The target is a pyrin domain-containing protein from Characoidei, possibly just one domain of it.

Target sequence: MTTICKVLIDILDDLTGKDFKRFKWYMTDGKLNDIKSIARSKLENTSVEETVDLMIDQYKQDAGEVAEKILKNMEQNNLAEQLKNKLSEGTK

Starting binder sequence: SEYEASALNDFENILYLLKYRAAKRKKKKPSAKDVRKDIRAAKRMFKRRAKRYKGKSAKAAKLLKRYKRMVLRLLKRRLKAAQ

In silico complex, binder last:
């Protein structure tokens, strides 16, 4: 079982619908300058699991770092910390 | 090979995503409509991954197609049982 896939699903499933849409918005062009964007049309109306699928496809081993950066930009520091801790447990 | 290990990881990720979809429904048994949605999702997931190997590793592409057939066979059996 892939640890990063499970961790991302758990974290994103805890977001409200508004926050989930904002999370996806940060992955679109022009929002964060140090990540490769995902086309807005690909992210439109995606579920949590579809979004995680796209993130792992696009970012591969960096998907966890990308998610953490987005959560920090959203002021979701508790979730960013939870994600970091869960990834640390799975990669040790 | 690096590509073959990646194809196995893709397979494991897809299995987990499909398991999550089923659990999210909070149903004892899926309807035929639910299973048809899962089949479409699985096809999209495998199609997305197939691009990684096209022109890179014929062996990995072949493995991914084999994994796709395994998953679709399982889901089609579930569809028949739900009808």
């Amino acid at each position: 079982m892939t640890t990063i896939c499970k961790v991302l699903i758990d974290i994103l499933d805890d977001l409200t619908g508004k926050d989930f849409k904002r999370f996806k918005w940060y992955m679109t062009d022009g929002k964060l300058n140090d990540i490769k964007s995902i086309a807005r049309s690909k992210l439109e109306n995606t579920s949590v699991e579809e979004t995680v699928d796209l993130m792992i496809d696009q970012y591969k081993q960096d998907a966890g770092e990308v998610a953490e950066k987005i959560l920090k930009n959203m002021e979701q520091n508790n979730l960013a910390e939870q994600l970091k801790n869960k990834l640390s447990e799975g990669t040790k | 090979s690096e590509y073959e290990a990646s194809a196995l990881n893709d397979f494991e990720n897809i299995l987990y995503l499909l398991k999550y979809r089923a659990a999210k429904r909070k149903k004892k048994k899926p309807s035929a409509k639910d299973v048809r949605k899962d089949i479409r999702a699985a096809k999209r997931m495998f199609k997305r991954r197939a691009k990684r190997y096209k022109g890179k590793s014929a062996k990995a592409a072949k493995l991914l197609k084999r994994y796709k057939r395994m998953v679709l066979r399982l889901l089609k059996r579930r569809l028949k049982a739900a009808q």

Every structure and binding change here is a computational prediction, not an observation.

What happens to binding if we go with N13D and R48Q in the binder? It is predicted to weaken, so the starting design remains the parent, the best design so far. In helix 1, N13 only grazes target T2, C5 and I56. In helix 2, R48 forms a salt bridge with target D53 and lies against L54 and D57. The variant cannot be placed reliably on the target. Losing a positive charge beside acidic residues is a plausible cause, but this trial cannot separate the substitutions.

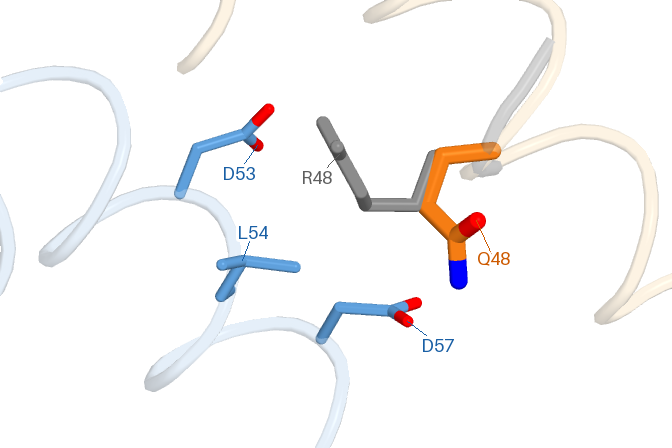
R48Q near target D53, L54 and D57, with the variant laid onto the parent's pose, the old side chain in gray, the new one in orange and target residues in blue. Dashes in these pictures mark polar contacts in a single prediction; the text goes by what most predictions agree on, which may be fewer bonds.

Is binding preserved in the Y3D variant? Preserved and improved, by prediction, and Y3D is carried forward. Neither tyrosine nor aspartate at this early position in helix 1 keeps contact with the target, although binder L17 now reaches target V52. Aspartate often stabilizes the start of a helix, so the benefit may be indirect.

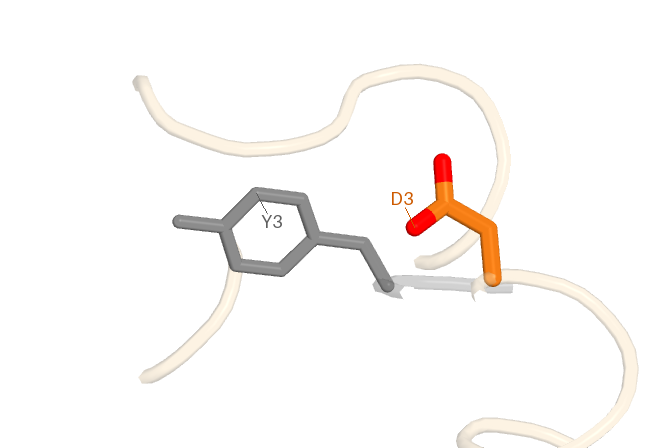
Y3D, with no target residue near enough to be drawn.

In which direction do Y16K and R48Q together shift affinity? Sharply downward, the prediction says, and both are dropped. The parent's Y16, in helix 1, rests on target K6 and I9, while R48 pairs with target D53. No dependable arrangement emerges for the variant. Lysine would put a positive charge beside K6, and glutamine cannot form a salt bridge, so either could contribute.

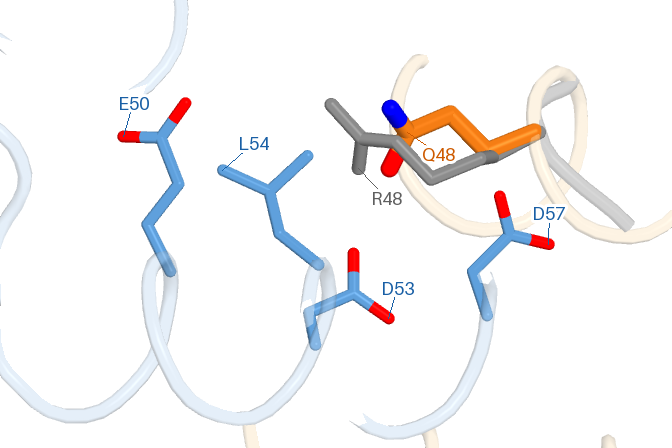
R48Q near target E50, D53, L54 and D57, with the variant laid onto the parent's pose.

Where does the variant with I14M and R78K stand relative to the parent? Ahead in predicted binding, so it becomes the parent. In helix 1, I14 has no lasting target contact, and M14 just brushes target D53. Position 78, in helix 3, makes no steady contact with either side chain. Elsewhere, binder N13 settles on target C5, and binder R49 lies against target D57 and hydrogen-bonds to the backbone of D53. The fit may have tightened, but neither substitution can be credited alone.

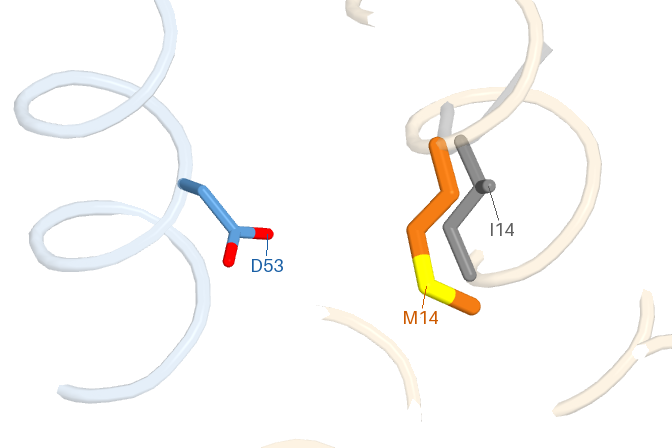
I14M beside target D53.

Is E12V harmful or helpful to the complex? Harmful, as modelled, and the parent stays. E12 in helix 1 lightly touches target M1 and T2, whereas valine lightly touches T3, and binder M45 loses its contact with target D53. Such faint contacts explain little, though valine's poorer fit to a helix may matter.

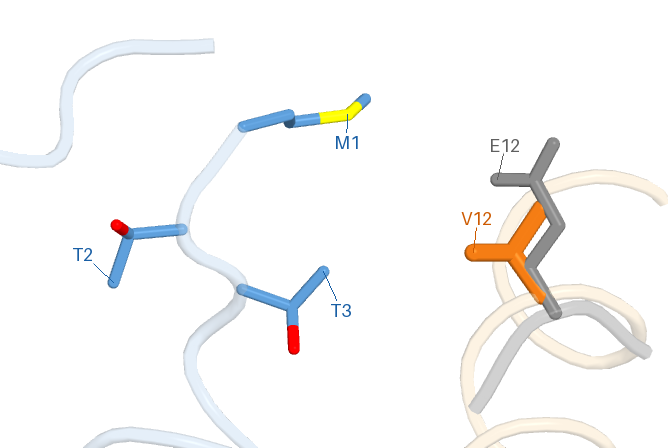
E12V near target M1, T2 and T3.

Does R52L compromise binding relative to the parent? Yes, severely in the prediction, and R52 is kept. This helix 2 arginine forms a salt bridge with target D57 and hydrogen-bonds to the backbone of I56 and D57, despite lying against the like-charged K60. Leucine can make none of those polar bonds, which probably explains why the variant finds no convincing position on the target.

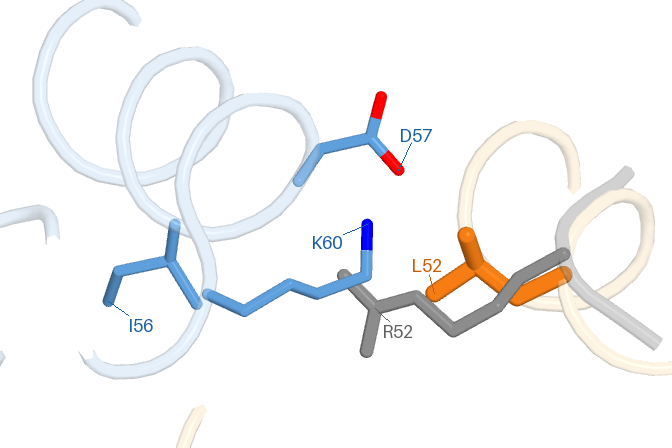
R52L near target I56, D57 and K60.

What happens to binding with Y16M? It is predicted to become much weaker, so tyrosine stays. Y16 covers target C5, K6 and I9. Methionine keeps C5 and K6 but gives up I9, and binder R52 loses its hydrogen bond to the backbone of target I56. Hydrophobic character alone seems insufficient here, and the breadth of the ring may be what counts.

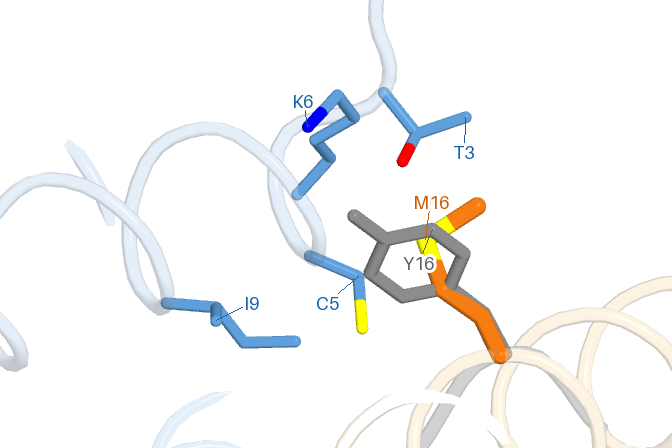
Y16M among target T3, C5, K6 and I9.

Is binding preserved in the K24Y variant? No, the computed binding is greatly reduced, and the substitution is discarded. K24 in helix 1 forms a salt bridge with target E49, while tyrosine finds no steady partner. Binder L17 also lets go of target I9, and binder R49 loses its salt bridge to target D57. The charge pair may help hold the wider interface in place.

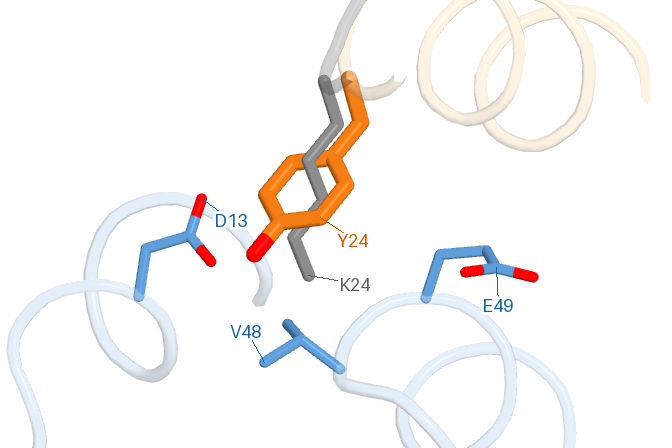
K24Y near target D13, V48 and E49.

Which way does affinity move with L17F and R48G? It is expected to fall steeply, and the parent is unchanged. L17 in helix 1 nestles among target C5, I9, E49, V52 and D53, and R48 now bridges to both E50 and D53 of the target. The variant's placement is too uncertain to read contacts from. Phenylalanine may crowd the leucine's site, while glycine removes the salt bridges and can loosen a helix, so the blame cannot be divided.

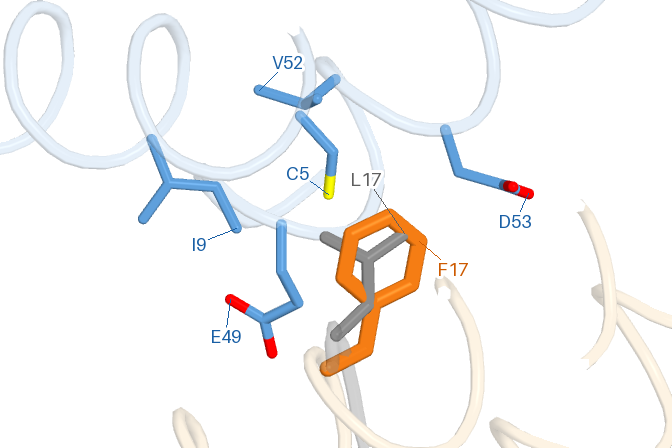
L17F among target C5, I9, E49, V52 and D53.

Where does the variant with E12F and Y16D stand? Far behind the parent in predicted binding, so neither substitution is kept. E12 only skims target M1 and T2, but Y16 lies across C5, K6 and I9. No reliable complex is obtained. Replacing that ring with a small, charged group is the likelier problem, though the new phenylalanine could also play a part.

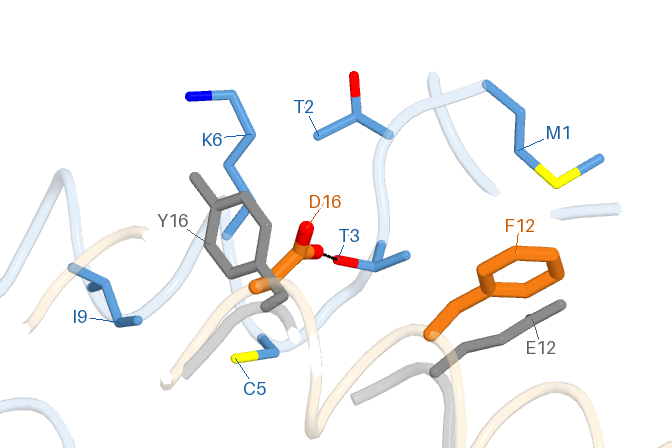
Y16D and E12F near target M1, T2, T3, C5, K6 and I9.

Are N13D and A41F together harmful or helpful? Very helpful, by prediction, and both enter the parent. Binder N13 touches target T2 and C5, and the aspartate retains only C5. In helix 2, A41 has no steady contact, whereas phenylalanine lies against target E49 and E50. A ring can cover the nonpolar stems of glutamates while leaving their charged tips free for salt bridges. That makes F41 an attractive explanation, but neither substitution is tested alone.

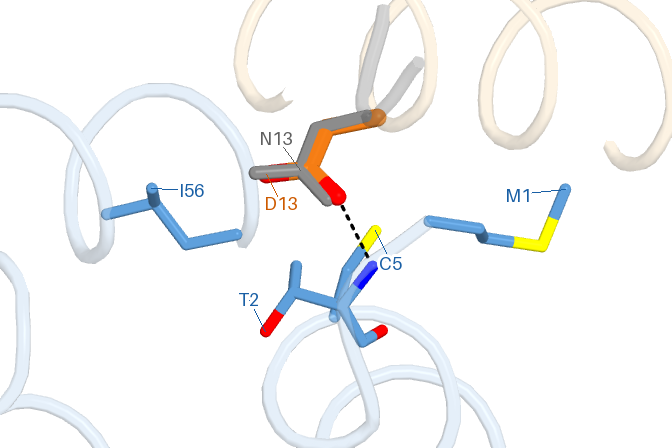
N13D near target M1, T2, C5 and I56.

Do Y20K and K62R compromise binding? No, the variant is predicted to roughly match the parent, which is retained. Y20 in helix 1 lies against target I9, D13 and E49 and hydrogen-bonds to that D13. Lysine still touches I9 and E49 and forms salt bridges with target D10 and D13. Position 62, in helix 3, has no steady contact before or after. Binder N9 and D13 gain contact with target T3, but binder L17 loses target V52 and D53, and binder R21 loses its salt bridge to E49. Gains and losses may offset each other.

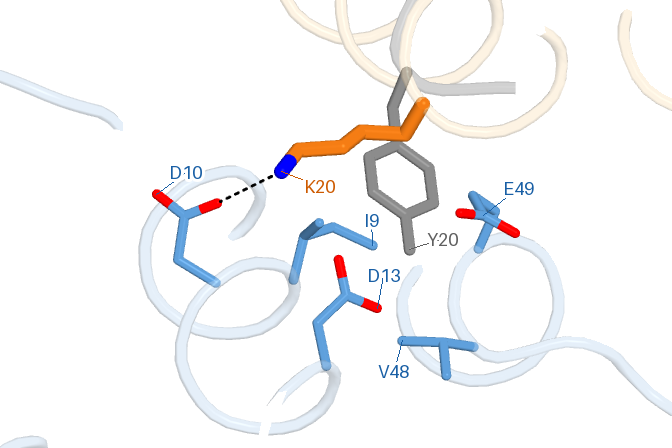
Y20K among target I9, D10, D13, V48 and E49.

What happens to binding if we go with N9E? Very little in the prediction, so the parent stays. N9 in helix 1 has no steady partner, and glutamate reaches target M1. A contact with the tip of a chain, which is often mobile, may simply be worth little.

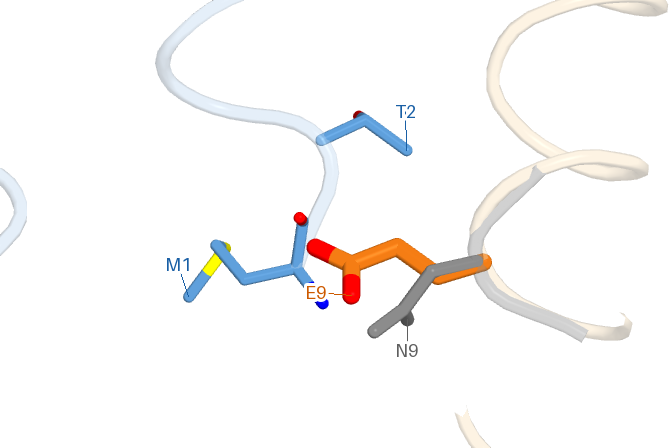
N9E near target M1 and T2.

Is binding preserved in the R44K variant? Yes, it is essentially preserved as modelled, though the substitution is not adopted. Arginine and lysine both form a salt bridge from helix 2 to target E50, which suggests that a positive charge is enough at this position.

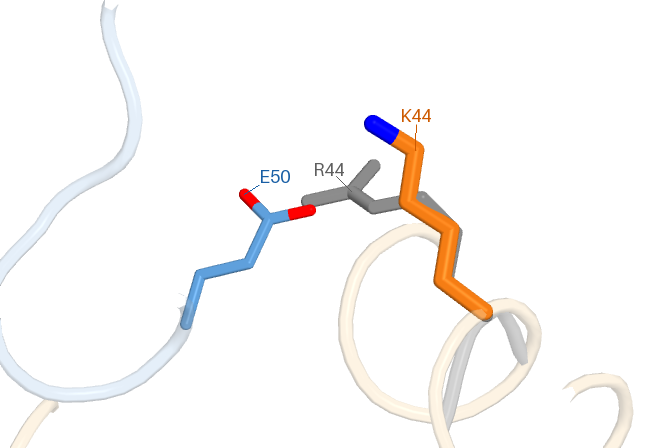
R44K beside target E50.

In which direction does Y20K alone shift affinity? Strongly downward, by prediction, so Y20 remains. Lysine again trades the tyrosine's ring and hydrogen bond for salt bridges with target D10 and D13, and the same gains and losses appear elsewhere. This time it touches target I9 but not E49. That small difference hardly explains why the version with K62R fares so much better, since R62 makes no steady target contact. Lysine is therefore an unreliable replacement.

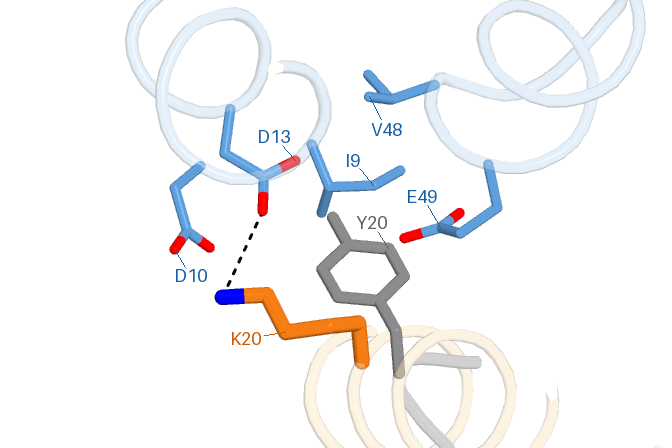
Y20K near target I9, D10, D13, V48 and E49.

Where does Y16D alone stand relative to the parent? Far behind in computed binding, and it is set aside. Y16 rests on target K6 and I9. Aspartate forms a salt bridge with K6 and a hydrogen bond with target T3, and binder E12 pairs with target K92. Yet the contact with I9 disappears, as it does with methionine, and binder L17 loses target V52. New polar bonds apparently cannot repay the lost nonpolar contact.

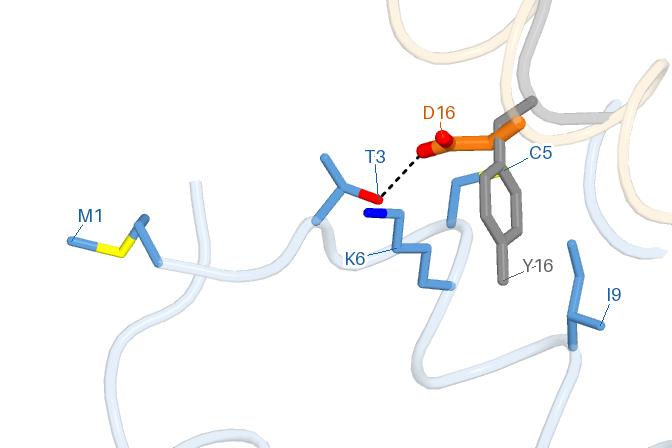
Y16D near target M1, T3, C5, K6 and I9.

Is F41Y harmful or helpful to the complex? Very harmful, according to the prediction, and F41 stays. Tyrosine lies against target E49 and E50 as phenylalanine does and adds a hydrogen bond to the backbone of E49, while binder D13 gains one to target T2. These contacts do not explain the loss. Perhaps the hydroxyl costs more to strip of water than its bond returns.

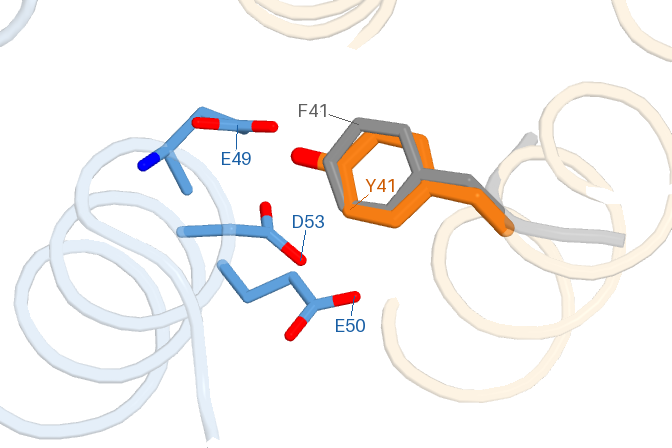
F41Y beside target E49, E50 and D53.

Does R48K compromise binding relative to the parent? Yes, heavily in the prediction, and R48 is retained. Arginine bridges to target E50 and D53 and lies against L54 and D57. Lysine holds only D53 and D57, and binder L17 loses target V52 and D53. Unlike position 44, this site seems to need arginine's longer reach and broad, forked tip.

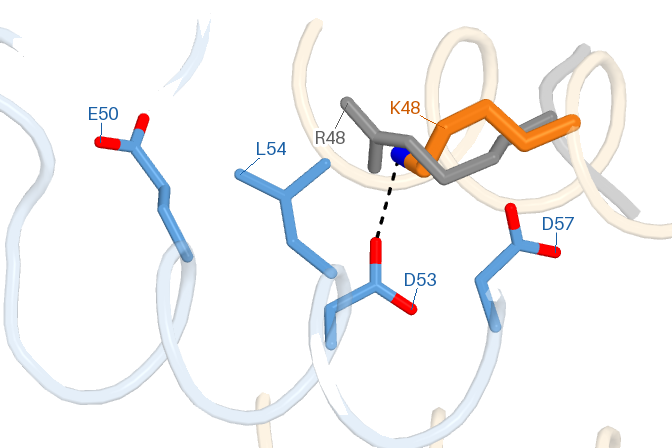
R48K near target E50, D53, L54 and D57.

The best design overall carries Y3D, N13D, I14M, A41F and R78K. It is predicted to bind far better than the starting design, with a confidently modelled interface.

Final binder sequence: SEDEASALNDFEDMLYLLKYRAAKRKKKKPSAKDVRKDIRFAKRMFKRRAKRYKGKSAKAAKLLKRYKRMVLRLLKRKLKAAQ

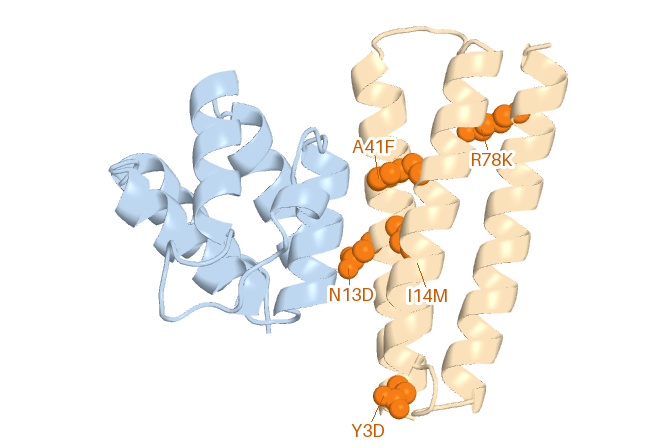
The whole final complex, with the target in pale blue, the binder in pale orange and the side chains that differ from the start as orange spheres.

What, then, does this target want from a binder? The predictions favor nonpolar cover from helix 1 over the patch around target C5, I9 and V52. That means a tyrosine ring at binder position 16, leaving leucine at 17, and tyrosine at 20, where it also hydrogen-bonds to target D13. They favor positive charges along the target's acidic stretch: binder R21 and K24 toward E49, arginine or lysine at 44 toward E50, and R48, R49 and R52 toward D53 and D57, with R48 also reaching E50. Phenylalanine at 41, against target E49 and E50, belongs to the best combination, as do Y3D, N13D, I14M and R78K, although only Y3D shows a benefit on its own.

The predictions disfavor giving up the rings at 16 and 20, even for new salt bridges, as well as removing the charge at 24 or 52 and putting valine at 12. They also warn against assuming that similar side chains are interchangeable, since lysine at 48 and tyrosine at 41 each bring a large computed loss.